A phenylalanine, set in a helix among basic and aliphatic neighbours, is the most distinctive residue of this site on an ArnR1-like winged helix-turn-helix domain-containing protein from the TACK group. The binder is a nanobody, numbered sequentially like the target. All structures and binding effects here come from computer prediction, not laboratory testing.

The target sequence is: MKYRSRTDITAQILEAANGGVTKTKIMYKAFLSYAQLKEYLTVLVENKLLEYIEGEQIYKTTDKGNRFLKIYNQIGEYVAPDLEK

The starting nanobody is: DVQLVESGGGLVNPGGSLRLSCAASGRTDDVLLYGWFRQAPGKEREFVVAIFIFGGTVDAVSLEGRFTISRDNAKNTVYLQINSLRPEDTAVYYCASLDRARGGSVSSPEGWDYWGQGTLVTVSS

Here is the predicted structure of the unmutated complex.
């Protein structure tokens, strides 16, 4: 039915992981299969948008991740027709 | 500071295709988004397309999907594929990077932190 872009899924993960959460909770909150979850978590940790806190087995959105979320919430403005002059 | 160097511009016939490159160097660890803008003679700099470091893309809808951005992480290089070229696409094409969410729209040049020198694309009319 409704297709989510990679950017949409990334935003949902980073929103869910603000304040620190387990990967199981991310899976539920972002509606991901286990295979999708593993792929996204790997990419997001590698790009430093998300950090893994091993001792607590949680994932936490980084300051860089929150800067992405700020940009993401403004994406709709780039499609305005009057941007062409 | 991030340094951006565009290449690949040139003269092309209508209906043709062209691939531009943007090599990024310097302090790229904090970059969130790379983008392409263009500036036609007598016009303001216009947003074309951008790519997040995790691979998600953002397109200007008015350009009808003729512009595709991609990135090679290993080479720290961003590409712009331009298809079905039209004389109206004649412009200087600029690569930009964004590492700080200072506010402002992604489609606005003022929201971007670093810029390349540009590469000229001329589509014969």
């Amino acid at each position: 039915m409704k297709y989510r872009s990679r950017t949409d899924i990334t935003a949902q993960i980073l929103e869910a992981a603000n304040g620190g959460v387990t990967k199981t909770k991310i899976m539920y909150k972002a509606f991901l299969s286990y295979a999708q979850l593993k792929e996204y978590l790997t990419v997001l940790v590698e790009n430093k948008l998300l950090e893994y806190i091993e001792g607590e087995q949680i994932y936490k959105t980084t300051d860089k991740g929150n800067r992405f979320l700020k940009i993401y919430n403004q994406i709709g403005e780039y499609v305005a027709p009057d941007l062409e002059k | 500071d991030v340094q951006l160097v565009e290449s690949g511009g040139g003269l092309v016939n209508p209906g043709g295709s062209l691939r531009l490159s943007c090599a990024a160097s310097g302090r790229t660890d904090d970059v969130l988004l790379y983008g392409w803008f263009r500036q036609a003679p007598g016009k303001e700099r216009e947003f074309v397309v951008a790519i997040f470091i995790f691979g998600g893309t953002v397109d200007a809808v008015s350009l009808e999907g003729r512009f595709t951005i991609s990135r090679d992480n290993a080479k720290n290089t961003v590409y712009l594929q331009i298809n079905s070229l039209r004389p109206e696409d004649t412009a200087v094409y600029y690569c930009a990077s964004l590492d700080r969410a200072r506010g402002g729209s992604v489609s606005s040049p003022e929201g971007w932190d670093y810029w390349g020198q540009g590469t000229l694309v001329t589509v014969s009319s």

Initially, the binder's Leu32, Phe52 and Phe54 all meet that phenylalanine, the target's Phe68. Each variant is built on and compared with the baseline, the best design so far.

Hypothetically, would G55R make predicted binding worse or better? Far worse. Gly55, in the binder's CDR2, only grazes the target's Arg6, and with arginine there no reliable complex emerges. A long, positive side chain may be both crowded and repelled.

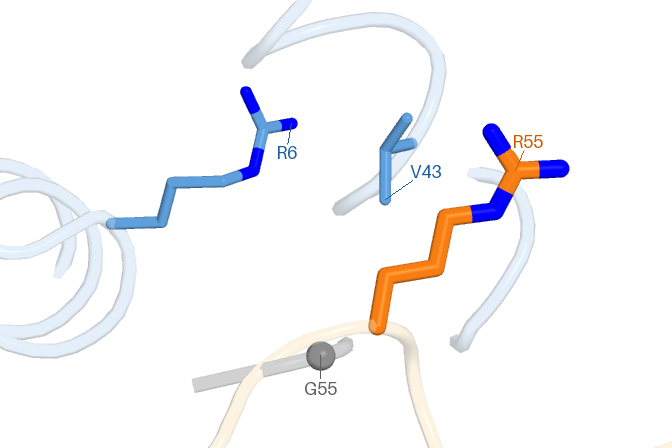
G55R is shown near the target's Arg6 and Val43, with the old side chain gray, the new one orange and target residues blue. In every panel, a dashed line is a polar contact in that particular model; only those that persist from model to model count as bonds in the text.

If V31I, I53V and S105P were adopted, would they be worth keeping? Yes, predicted binding improves, and they enter the baseline. In CDR1, position 31 goes from brushing the target's Lys64 to a backbone hydrogen bond with it. Val53 keeps isoleucine's contact with the target's Asn47, while CDR3's Pro105 gives up a faint touch on the target's Tyr78. The binder's Phe54 also reaches the target's Leu44. No single mutation can be credited.

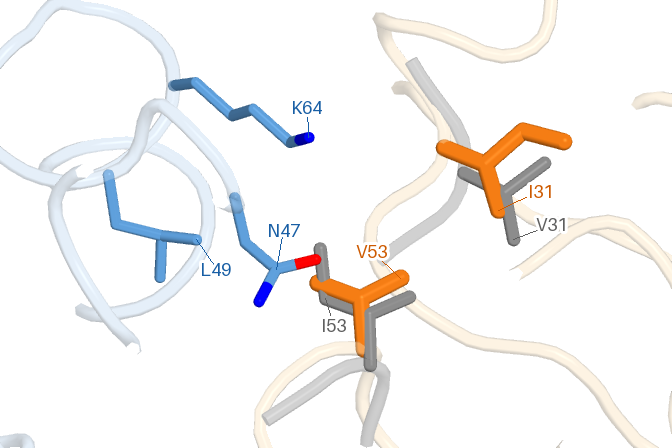
I53V and V31I are shown with the target's Asn47, Leu49 and Lys64.

Does G55P help or hurt predicted binding? It hurts. Proline skims the target's Val43 and Asn47 instead of Arg6, and the nanobody repositions. Despite new contacts elsewhere, its Val53 leaves the target's Asn47 and its Phe54 leaves Thr7 and Thr10. The loop may need glycine's backbone freedom.

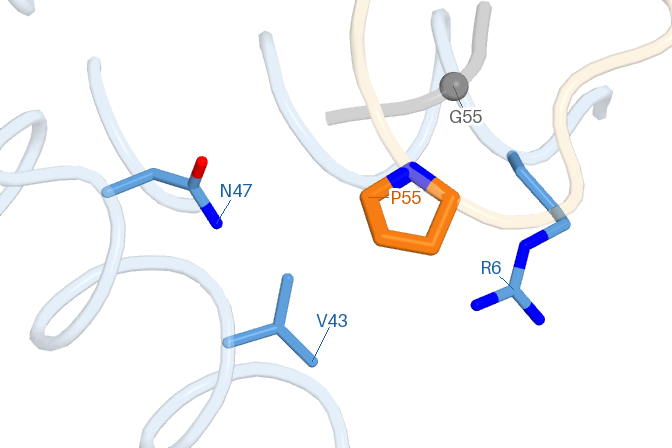
G55P is shown with the target's Arg6, Val43 and Asn47.

Is L32Y with D99Y a predicted upgrade over the baseline? No, it's a steep downgrade. The binder's Leu32 lies against the target's Lys64, Arg67, Phe68 and Ile71, and CDR3's Asp99 has a backbone hydrogen bond with Arg67. With both tyrosines, no dependable arrangement is found. Either ring could be too bulky.

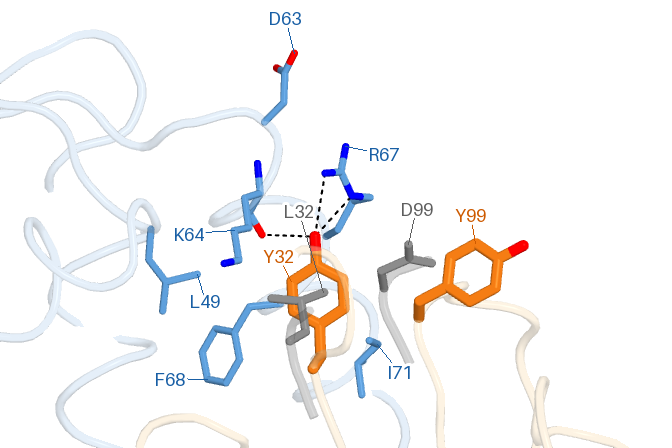
L32Y and D99Y are shown with the target's Lys64, Arg67, Phe68 and Ile71.

Does D99E weaken or strengthen modelled binding? It strengthens it, and joins the baseline. Glutamate keeps the backbone hydrogen bond with the target's Arg67. The binder's Asp30 gains one there too, and its framework Arg71 bonds to the target's Asn47. Meanwhile, the binder's Arg100 approaches Arg67, and its Ala101 loses contact with Arg67 and a hydrogen bond with the target's Lys70. The longer acid probably helps indirectly, by resettling the loops.

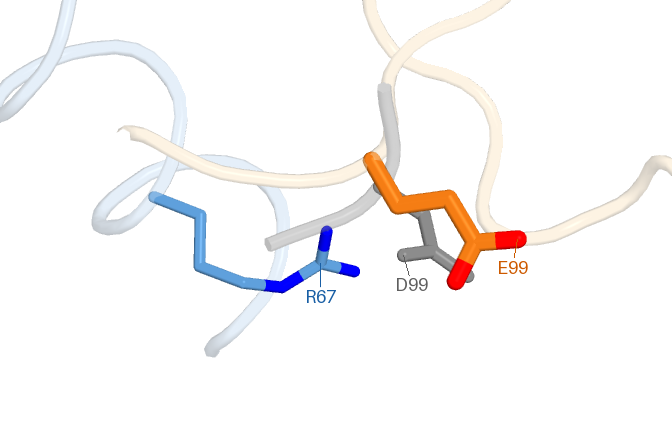
D99E is shown with the target's Arg67.

Is R100V neutral as far as predicted binding goes? No, it's very detrimental. Valine removes a positive charge beside the target's Arg67 but makes no lasting contact. Backbone hydrogen bonds disappear between the binder's Asp30 and Arg67, and between its Phe54 and the target's Arg6. Arginine's support of the loops may outweigh any repulsion.

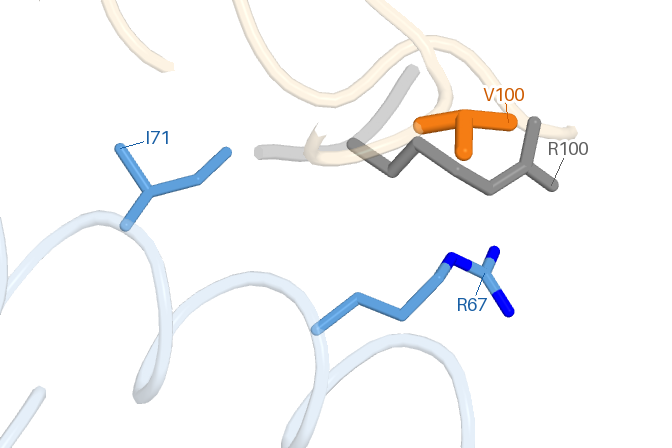
R100V is shown with the target's Arg67 and Ile71.

Would I31N with L32Y leave the binder worse or better in prediction? Much worse. No credible complex remains to preserve Ile31's backbone bond with the target's Lys64 or Leu32's fit against the target's Phe68. Tyrosine at 32 is again suspect, though again it has company.

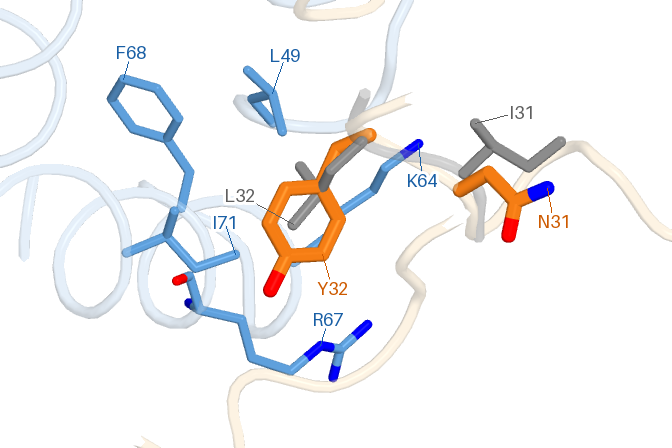
L32Y and I31N are shown with the target's Lys64, Arg67, Phe68 and Ile71.

If A101P were adopted, would it be worth keeping? No, computed binding declines. In CDR3, proline retains alanine's contacts with the target's Lys70 and Ile71 and adds Arg67. The binder's Asp29 gains contact with the target's Lys48, while its Phe52 loses the target's Ile75. These exchanges do not clearly explain the decline.

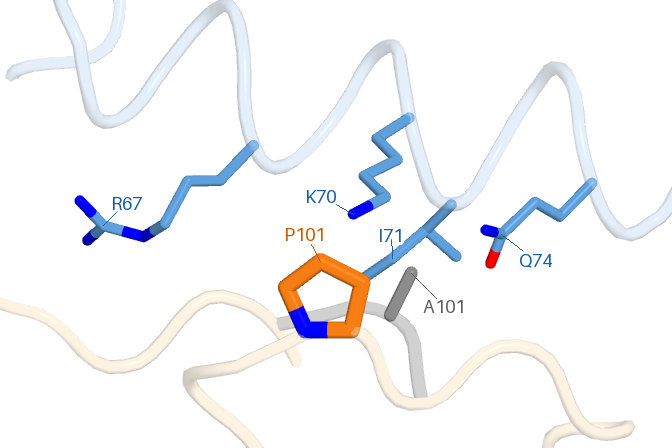
A101P is shown with the target's Arg67, Lys70 and Ile71.

Do L32Q and G55A help or hurt predicted binding? They hurt badly. Gln32 stays against the target's Phe68 and Ile71 and hydrogen-bonds to Lys64's backbone, while Ala55 meets the target's Thr7. But the nanobody moves, losing Asp29's salt bridge to the target's Lys48 and the backbone bonds of its Asp30 and Ile31. Polarity at 32, added bulk at 55, or both may be responsible.

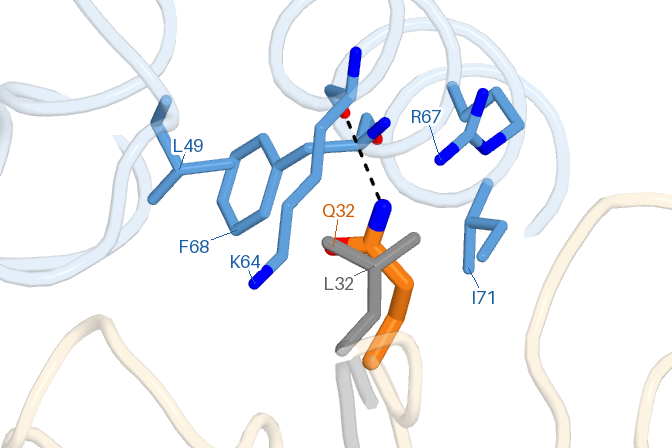
L32Q is shown with the target's Lys64, Arg67, Phe68 and Ile71.

Is V53N an upgrade in modelled binding? No, it's a large downgrade. Valine rests against the target's Asn47, whereas asparagine hardly reaches it, and the binder's Asp30, Ile31 and Phe54 lose backbone hydrogen bonds. A branched, nonpolar side chain seems to seat CDR2 better, even opposite a polar residue.

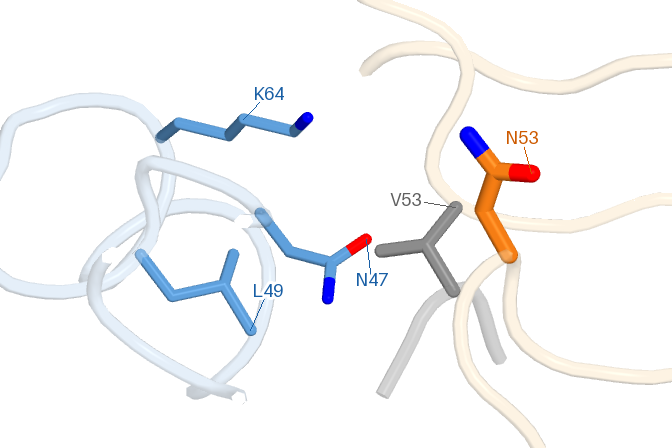
V53N is shown with the target's Asn47, Leu49 and Lys64.

Is D113N predicted to weaken or strengthen binding? It weakens it. Neither side chain at this CDR3 position consistently touches the target, yet the binder's Phe54 loses its backbone bond with the target's Arg6, and its Ala101 leaves the target's Ile71. The cause is unclear, though the acid may help shape CDR3.

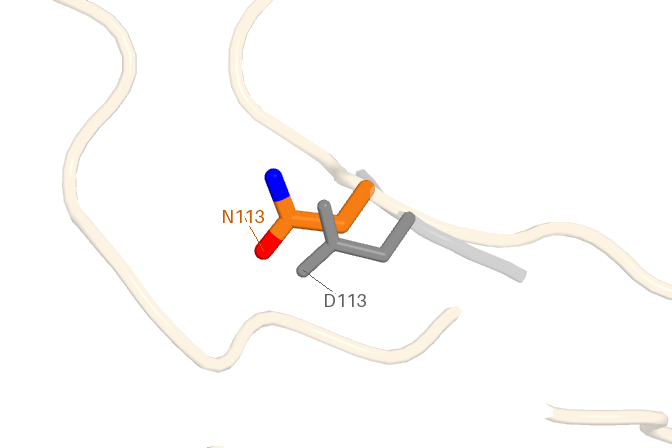
D113N is shown with no target residue close enough to draw.

Is F52Y with W112F a neutral change for predicted binding? No, it's beneficial, and both enter the baseline. Tyr52 keeps its ring against the target's Thr7 and Phe68 but lets go of Ile71 and Ile75. Position 112, in CDR3, has no stable target contact either way, and the binder's Asp29 settles against the target's Lys48. The contacts leave the gain largely unexplained, and neither mutation is isolated.

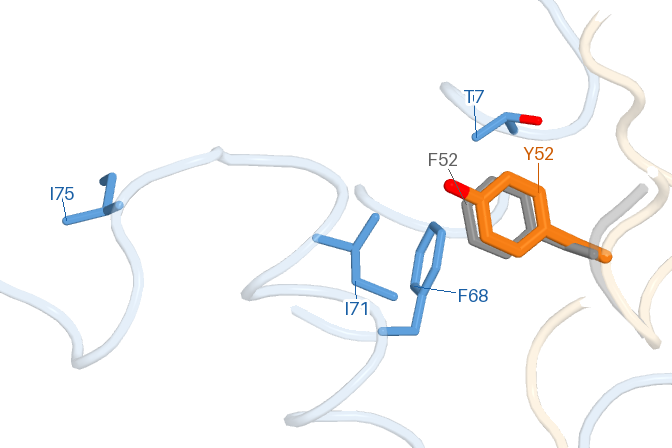
F52Y is shown with the target's Thr7, Phe68, Ile71 and Ile75.

Hypothetically, would F54I with G56Y make computed binding worse or better? Far worse, with no trustworthy complex. The binder's Phe54 fills a pocket lined by the target's Arg6, Thr7, Thr10, Leu44, Leu49 and Phe68, while Gly56 skirts Arg6 and Thr7. Isoleucine may underfill the pocket, or tyrosine crowd its rim.

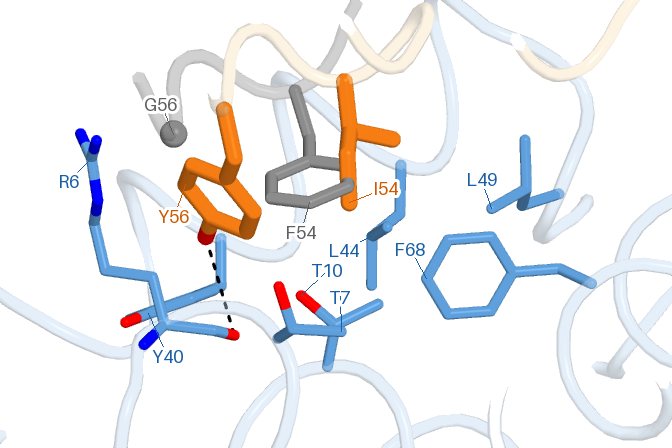
F54I and G56Y are shown with the target's Arg6, Thr7, Thr10, Leu44, Leu49 and Phe68.

Would G55V, G56A and T57M be worth keeping together? No, predicted binding falls sharply, and the placement becomes unreliable. The original CDR2 residues only brush the target's Arg6 or Thr7, so their value may lie in letting the loop turn compactly beside the binder's Phe54.

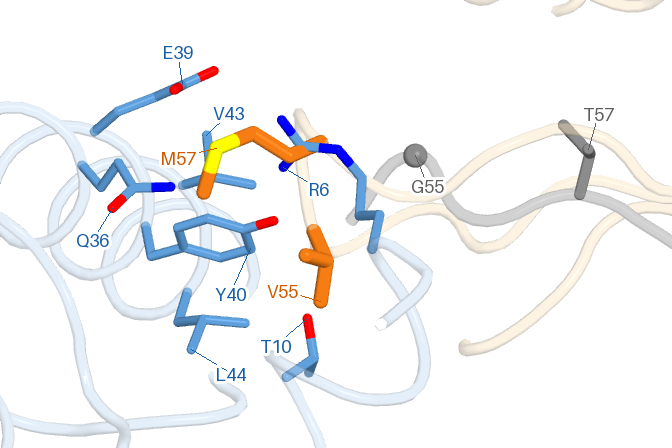
T57M and G55V are shown near the target's Arg6, Thr10 and Val43, with the variant laid onto the earlier design's pose.

Do Y52R and G55R help or hurt in prediction? They hurt severely, leaving no convincing complex. The ring against the target's Thr7 and Phe68 is replaced, and positive charge is added near its Arg6. G55R is already damaging alone, so Y52R's share is unknown.

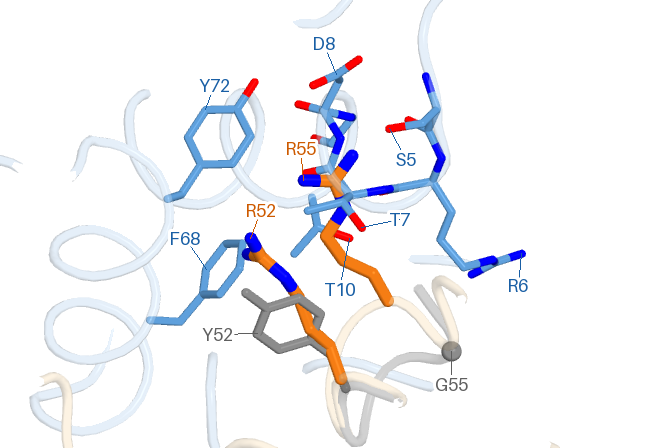
Y52R and G55R are shown near the target's Arg6, Thr7 and Phe68, with the variant laid onto the earlier design's pose.

Is the combination of I31V, Y52F and R100V a predicted upgrade? No, it's a downgrade. Val31 keeps the backbone bond with the target's Lys64, and Phe52 regains the target's Ile71 and Ile75, but Val100 lacks arginine's contact with the target's Arg67. R100V is the likeliest culprit given its solo result, although this drop is smaller.

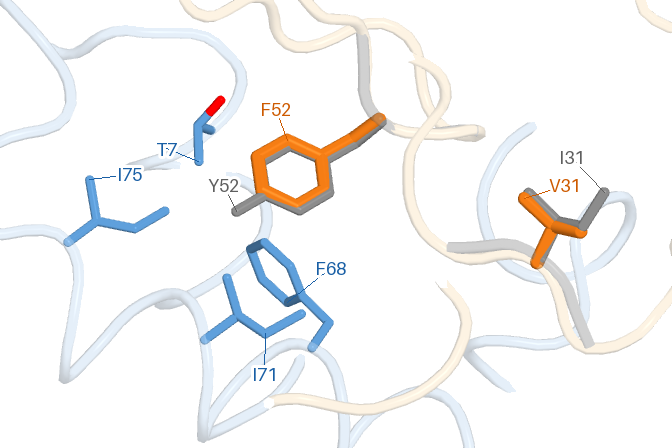
Y52F and I31V are shown with the target's Thr7, Phe68, Ile71 and Ile75, with the old binder laid onto the new pose.

Does F54W weaken or strengthen modelled binding? It weakens it. Tryptophan touches the same pocket residues as phenylalanine, and both it and the binder's Gly55 gain backbone hydrogen bonds with the target's Arg6. The contacts do not account for the loss; perhaps the larger ring fits less comfortably.

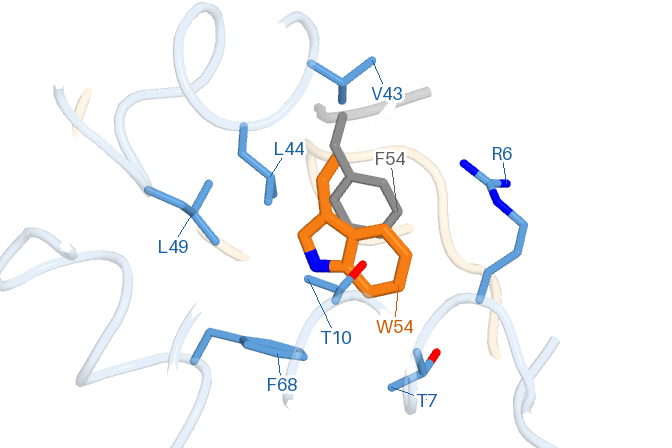
F54W is shown with the target's Arg6, Thr7, Thr10, Leu44, Leu49 and Phe68.

On the present baseline, is A101P neutral for predicted binding? Yes, roughly neutral, so alanine stays. Proline again adds the target's Arg67 to contacts with Lys70 and Ile71. Its earlier cost may depend on the surrounding sequence.

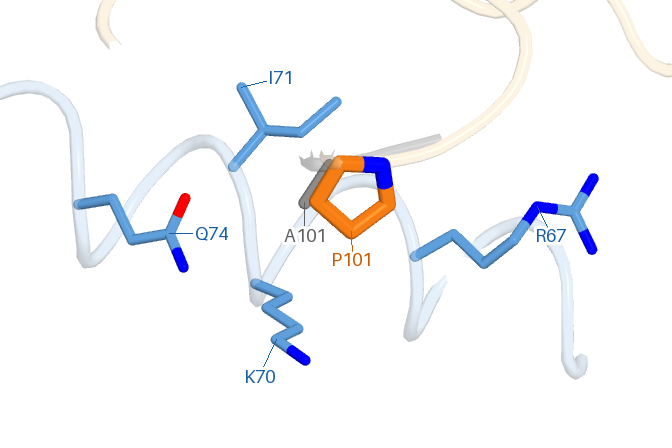
A101P is shown with the target's Arg67, Lys70 and Ile71, with the old binder laid onto the new pose.

The best design carries V31I, F52Y, I53V, D99E, S105P and W112F. It is predicted to bind far better than the start, with a confidently modelled interface.

Its sequence is: DVQLVESGGGLVNPGGSLRLSCAASGRTDDILLYGWFRQAPGKEREFVVAIYVFGGTVDAVSLEGRFTISRDNAKNTVYLQINSLRPEDTAVYYCASLERARGGPVSSPEGFDYWGQGTLVTVSS

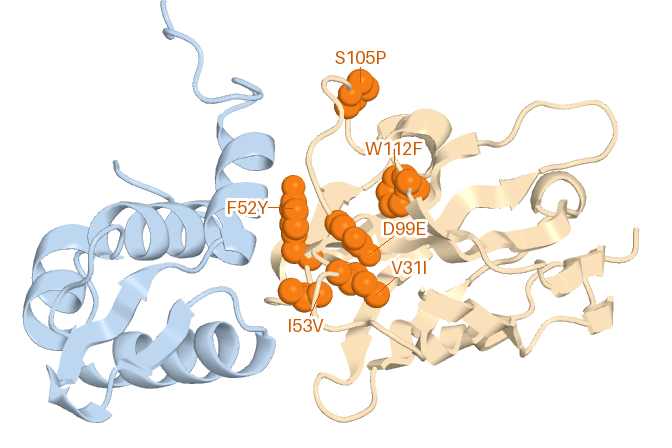
The final complex is shown with the target pale blue, the binder pale orange and side chains that differ from the start as orange spheres.

What does this target want from a binder? The predictions favor nonpolar and aromatic side chains around its Phe68: phenylalanine at binder position 54 filling the pocket, an aromatic ring at 52 and, less certainly, leucine at 32. They favor a branched nonpolar residue at 53 against the target's Asn47, which the binder's Arg71 also hydrogen-bonds, and glycine at 55.

Along the target's basic edge, backbone hydrogen bonds tie the binder's Asp29 and Ile31 to Lys64, and its Asp30 and Glu99 to Arg67, with Asp30 adding a salt bridge. The predictions also favor keeping the binder's Arg100 and Asp113, and proline offers no gain over its Ala101. They disfavor replacing Gly55, putting asparagine at 53 or tryptophan at 54, and combinations that put bulky or polar residues at 32.